The target is a dual specificity protein phosphatase from Neognathae.

Target sequence: MSDYRISVEELNDLLANGSGCYSLPSAHSNEVVPRIHVGNAFIAKNIMKLQRLGITHVLNAAEGKSFMHVNTNAEFYEGTGITYHGIKANDTQEFNLSRYFEEAADFIEKALSQKDGQVFVHCREGYSRSPTLVIAYLMLRQNMDVKSALVTVRQKREIGPNDGFLRQLCQLNEQLVKEGKVKP

Starting binder sequence: MTESDRKLLLYKTYIFPKAAEYYSKIIRKIVEEGPEAATEEALENIRIFLKLKASYEELLRRLFQ

Backbone model:
Amino acid sequence: MSDYRISVEELNDLLANGSGCYSLPSAHSNEVVPRIHVGNAFIAKNIMKLQRLGITHVLNAAEGKSFMHVNTNAEFYEGTGITYHGIKANDTQEFNLSRYFEEAADFIEKALSQKDGQVFVHCREGYSRSPTLVIAYLMLRQNMDVKSALVTVRQKREIGPNDGFLRQLCQLNEQLVKEGKVKP
Amino acid sequence: MTESDRKLLLYKTYIFPKAAEYYSKIIRKIVEEGPEAATEEALENIRIFLKLKASYEELLRRLFQ
């Protein structure tokens, strides 16, 4: 019973990678799960690199015009063969990212349902907003608990979702356990 | 210092110089080109920077006072 109640503190311990410490991303992008990539704005704006990686779908978790966002849209990718979806999320503890979890998961699932589909999920730094959406996808569509999903991504990329996002993932985990979709 | 505090400190220390550099470019443009360069986009980014600075100062004060 208590094993399915996971705290933000436990998730932060996993982000610190046990014997390690918090780290900033060392690469612009990483394939964190087969055909799912997490990365920053630099790669997101480099269409040639995205095409060479075989990216067919781009999910911008930080769409917007401010410094803390990435000012791309569907028109930016027009004519490239890349399908685009944008989410206007802020990287703050108060932002309700969870209202976009299903929307993001649907887009990722759509990409993976296509022959040779590959999805690039990004925000400005690939550190907080975009990893959270991928973790939520793993929970919602692969029936992973929040610890397993988080570790899966963290093993491939240095990430650090803010505590508000971690709390929202814990809440999703509790909901999925109650619905019988995720085992404690 | 908690693990949450370590994570927040690392990230704010990483992002703050980038935000400050961008802020400086906005201010320079306004000074050089006049008030027409103070677009709504520029003003929004100024507000974002000032909030970031205040939250970073508050974090430093809380951790090292």

All structures and binding effects described here are computed, not measured.

The first mutant combines L10V and Y14Q in the binder's first helix. L10 rests against target Y22, S23 and L24, while Y14 touches target L24 and hydrogen-bonds to E125. The mutant is predicted to bind far more loosely than the starting design, which remains the running best. It cannot be placed reliably on the target. The smaller side chains probably leave this patch underfilled, though their effects cannot be separated.

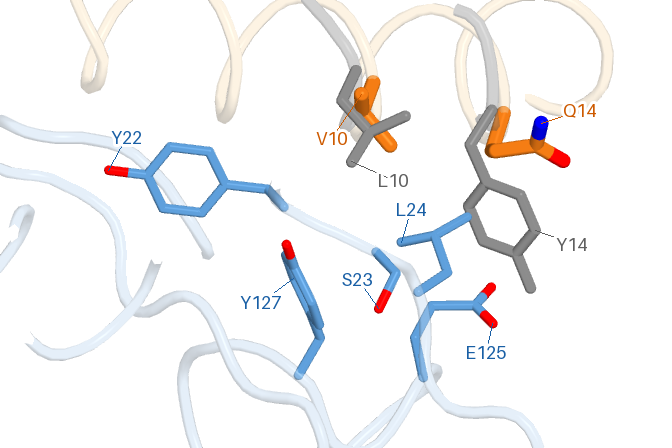
L10V and Y14Q near target Y22, S23, L24 and E125, with old side chains in gray, new ones in orange and target residues in blue. Each close-up shows one of several predicted models, with close polar atoms joined by dashes; the description keeps to bonds found in a majority of the models.

E3N replaces a glutamate near the binder's N terminus that lies against target Y22 and shares a backbone hydrogen bond with it. As a variant of the running best, E3N is predicted to be a far stronger binder, and it is carried forward. The asparagine keeps both contacts, touches target N12 and hydrogen-bonds to D13. A neutral amide likely suits this spot because it can donate a hydrogen bond to an aspartate that glutamate would repel.

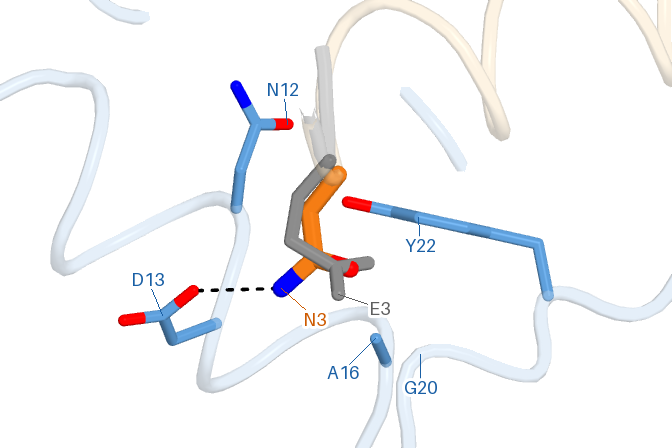
E3N beside target N12, D13 and Y22.

R6K exchanges a first-helix arginine, which leans on target Y22, for lysine. Think of it as neutral for predicted binding; R6 stays. The lysine meets the same tyrosine, although binder I15 loses a contact with target M68. Either long, positive side chain seems adequate here.

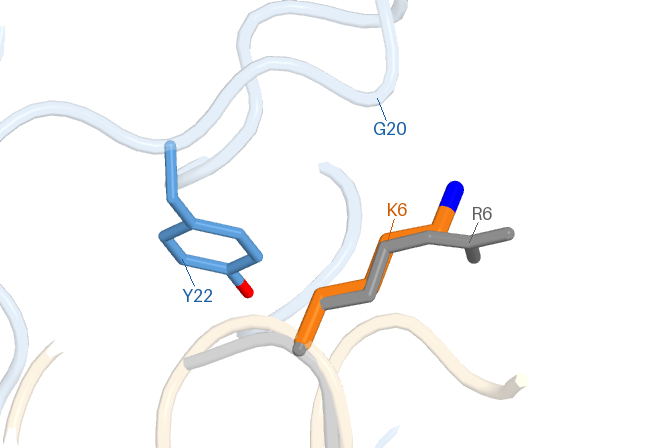
R6K beside target G20 and Y22.

K7D reverses a charge in the first helix. K7 forms a salt bridge with target D163, hydrogen-bonds to N12 and the P161 backbone, and lies along target Y22 and G160. Binding is expected to be far looser than that of the running best, and no dependable bound arrangement emerges. Aspartate is probably too short to reach these partners, and its charge would oppose D163.

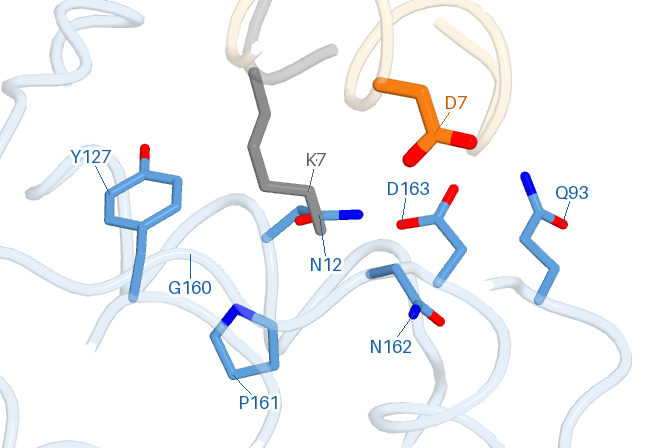
K7D laid onto the earlier design's pose, among target N12, G160, P161 and D163.

Y23V changes a first-helix tyrosine that has no consistent contact with the target. This variant is modelled as a stronger binder and becomes the running best. The valine touches target F67, as do binder N45, I48 and F49, while I15 and K18 lose contact with that ring. The smaller side chain may let F67 settle between the binder's helices.

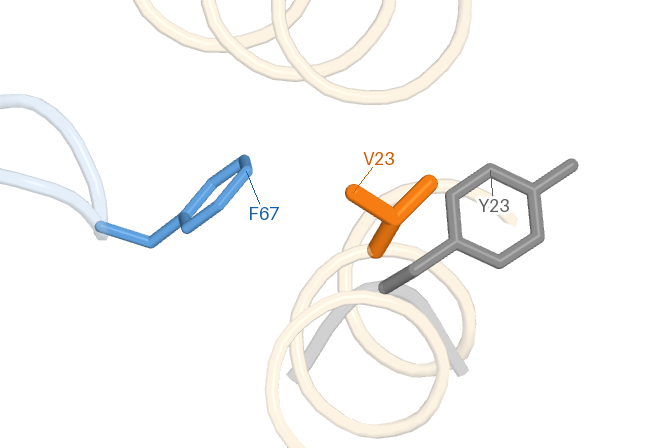
Y23V beside target F67.

The next mutant pairs N3M with L10N. Binder N3 hydrogen-bonds to target D13 and touches N12 and Y22, and L10 covers target Y22, S23 and L24. Think of the pair as a large downgrade to predicted binding. Methionine contacts target G20 and Y22 but loses D13, while N10 trades the leucine's packing for a hydrogen bond to the target Y22 backbone. Binder R6 gains one to the target G20 backbone. These new bonds apparently cannot offset the losses, and either replacement could be responsible.

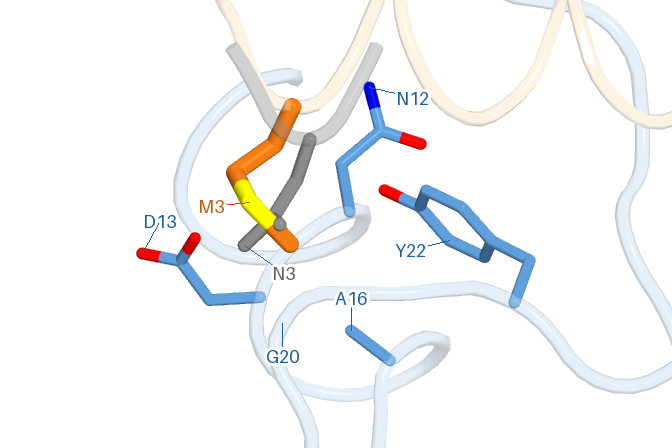
N3M near target N12, D13, G20 and Y22.

K7I and A19K alter the lysine that links target N12, P161 and D163, and a first-helix alanine that touches target F67. The computed binding is far looser than for the running best, with no reliable placement on the target. Isoleucine cannot make the lysine's polar bonds, which may be explanation enough, but a charge beside F67 could also contribute.

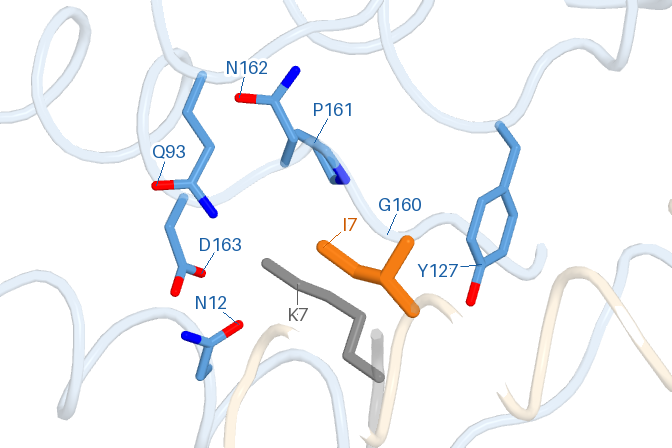
K7I laid onto the earlier design's pose, among target N12, G160, P161 and D163.

S4R and K7Q change two binder residues that engage target D163, the serine by a hydrogen bond and the lysine by a salt bridge. As a variant of the running best, this mutant is predicted to be a far weaker binder. Its bound structure is uncertain. Glutamine lacks the lysine's charge, and an arginine one helical turn away apparently does not make up for it.

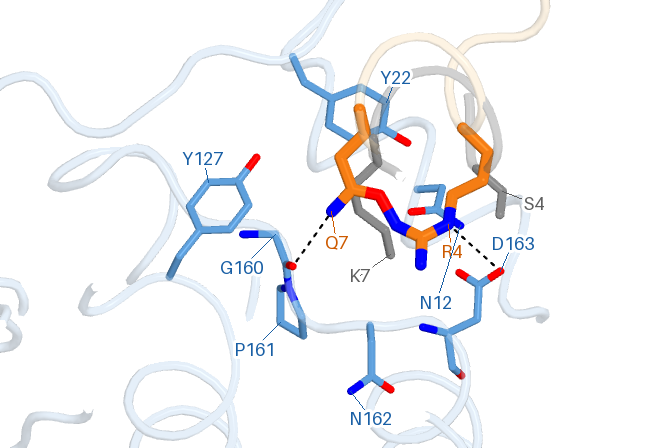
S4R and K7Q near target N12, Y22, P161 and D163.

A19L in the first helix and I48L in the second replace two residues that touch target F67. Think of them together as neutral for modelled binding; the pair is not kept. L19 still meets F67, L48 shifts to target M68, and binder I15 regains F67. Meanwhile, target E125 loses its packing with binder Y11 and I15 and its salt bridge with K18. The gains and losses may roughly cancel.

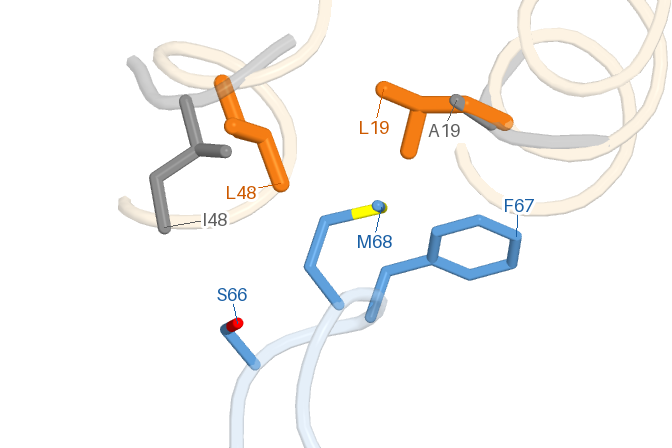
A19L and I48L around target S66, F67 and M68.

K7Y puts an aromatic ring in place of the lysine bonded to target N12, P161 and D163. The mutant is expected to bind far more loosely than the running best, and again no trustworthy pose results. Every mutant lacking K7 fares similarly, suggesting that the site needs a slender side chain with a positive tip.

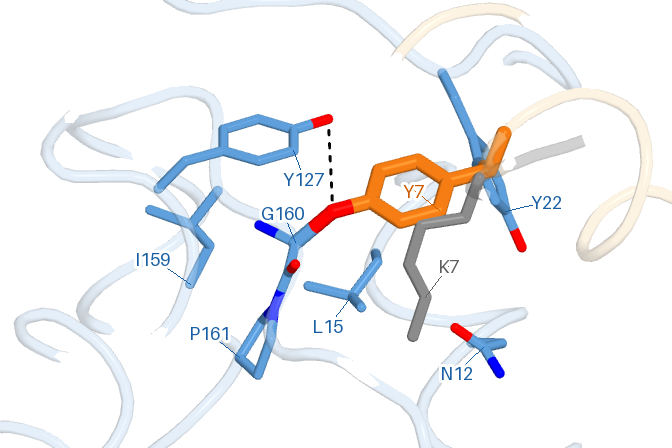
K7Y among target N12, Y22, Y127, G160 and P161.

Y11E replaces a first-helix tyrosine that lies against target E125 and Y127. This variant of the running best is computed to be a far weaker binder. The glutamate loses both contacts and sits close to target D91, while binder I15 parts from E125 and F49 from target F67. Repulsion from D91 probably compounds the loss of the ring.

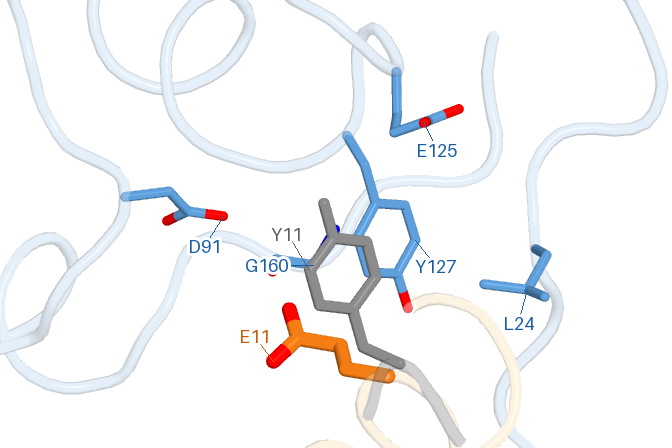
Y11E near target D91, E125 and Y127.

Y11L and Y22E change two binder tyrosines, the first touching target E125 and Y127 and the second touching target F67. Think of this pair as a downgrade to expected binding. Leucine retains Y127 but not E125, and the glutamate still reaches F67. An uncharged leucine may fill part of the role of Y11, though the cost cannot be divided between the replacements.

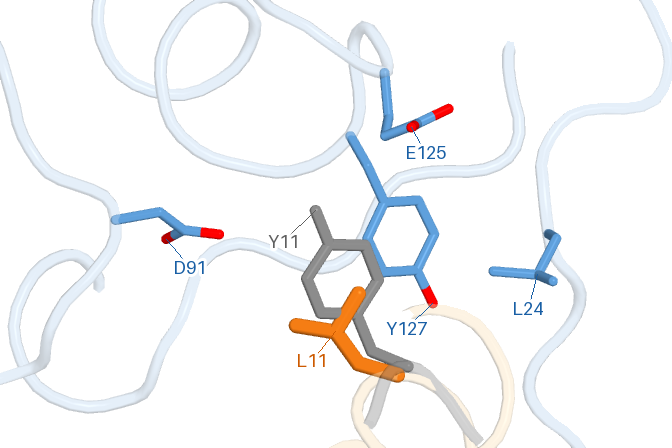
Y11L near target D91, E125 and Y127.

R6E and I48E place acids where the binder rests on target Y22 and F67, respectively. Predicted binding is far looser than for the running best. Both glutamates maintain those contacts, and binder Y11 gains a hydrogen bond to target D91, but Y11 and I15 lose target E125. The contacts explain little by themselves; one possible cost is stripping water from a carboxylate held against an aromatic ring.

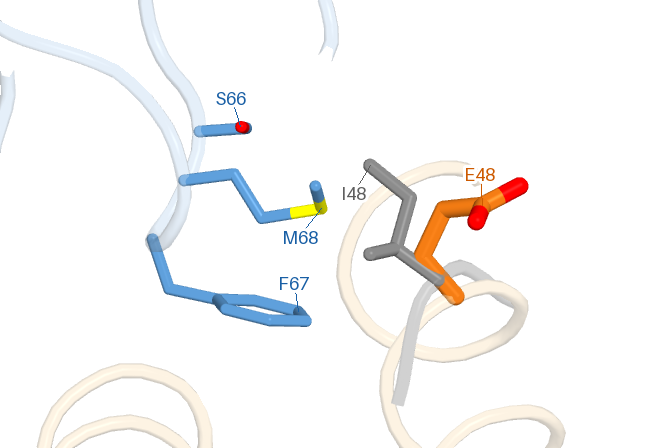
I48E beside target S66, F67 and M68.

L8Q and I48L change a first-helix leucine with no regular target contact and the isoleucine beside target F67. This variant is predicted to be a stronger binder, and both replacements enter the running best. Q8 only grazes target D163, while L48 spans F67 and M68. Binder Y22 gains target S66, and N45 gives up packing on F67 while adding a hydrogen bond to the target K65 backbone. Binder N3 loses its backbone bond to target Y22. A better fit around the F67 loop is plausible, but this comparison credits neither replacement alone.

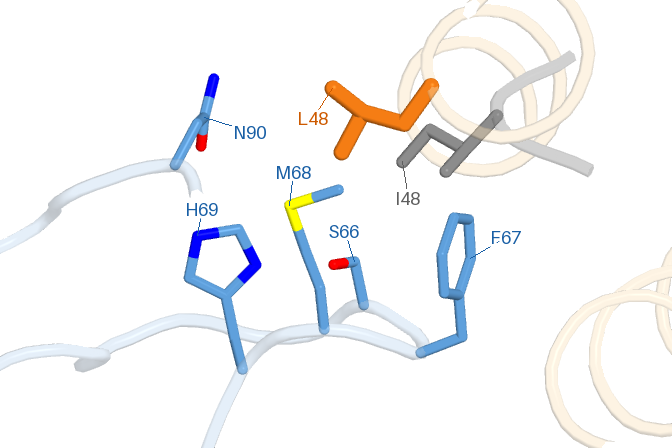
I48L beside target S66, F67, M68 and H69.

A19F enlarges the binder alanine that touches target F67. Think of it as a downgrade to computed binding. Both F19 and binder I15 now contact target F67 and M68, but Y11 and K18 lose target E125, and binder Y22 loses target S66. Contacts with E125 also disappear in the mutant containing A19L, so bulk here may shift the helix, at a cost that depends on the side chain and its neighbors.

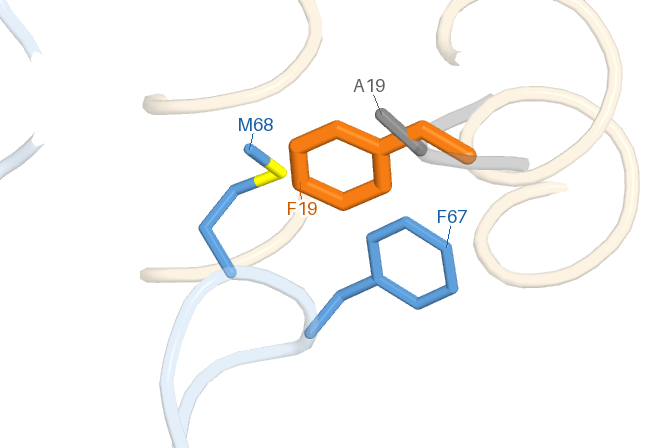
A19F beside target F67 and M68.

Q8L restores leucine in place of the glutamine that brushes target D163, leaving L48 intact. The mutant is predicted to bind more loosely than the running best, so Q8 stays. Leucine makes equally little contact with D163, yet binder V23 and F49 lose target F67, and L48 loses M68. Glutamine therefore appears to help in this background, although its own contacts do not explain why.

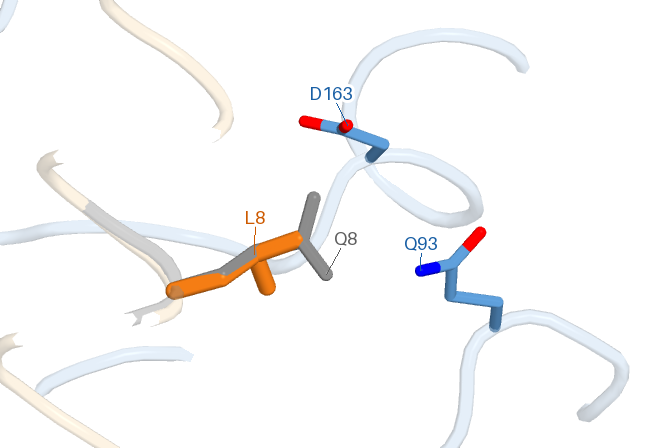
Q8L near target Q93 and D163.

The best design overall carries E3N, L8Q, Y23V and I48L. It is predicted to bind far better than the starting design, with a confidently modelled interface.

Final binder sequence: MTNSDRKQLLYKTYIFPKAAEYVSKIIRKIVEEGPEAATEEALENIRLFLKLKASYEELLRRLFQ

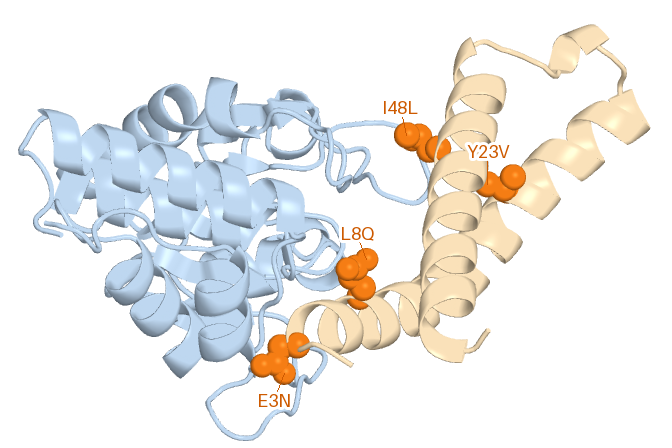
The whole final complex, with the target in pale blue, the binder in pale orange and side chains that differ from the start as orange spheres.

For this target, the predictions favor a lysine at binder position 7, bonded to target N12, P161 and D163. Nearby, they favor neutral polar residues: asparagine at 3 facing target D13 and glutamine at 8, alongside the serine at 4 that bonds to D163. Position 6 accepts arginine or lysine. Along the middle of the first helix, the preferred designs keep the large, uncharged L10, Y11, Y14 and I15 over the surface formed by target Y22, L24, E125 and Y127, with binder K18 pairing with E125.

Around target F67 and M68, the predictions favor a nonpolar cradle, with small side chains at binder positions 19 and 23 and larger ones at 22, 48, 49 and 52. They argue against replacing K7, putting an acid at 11 near target D91, or crowding position 19 with phenylalanine. On the less direct evidence of paired replacements, they also discourage shrinking positions 10 and 14 or setting new charges against the target's aromatic rings.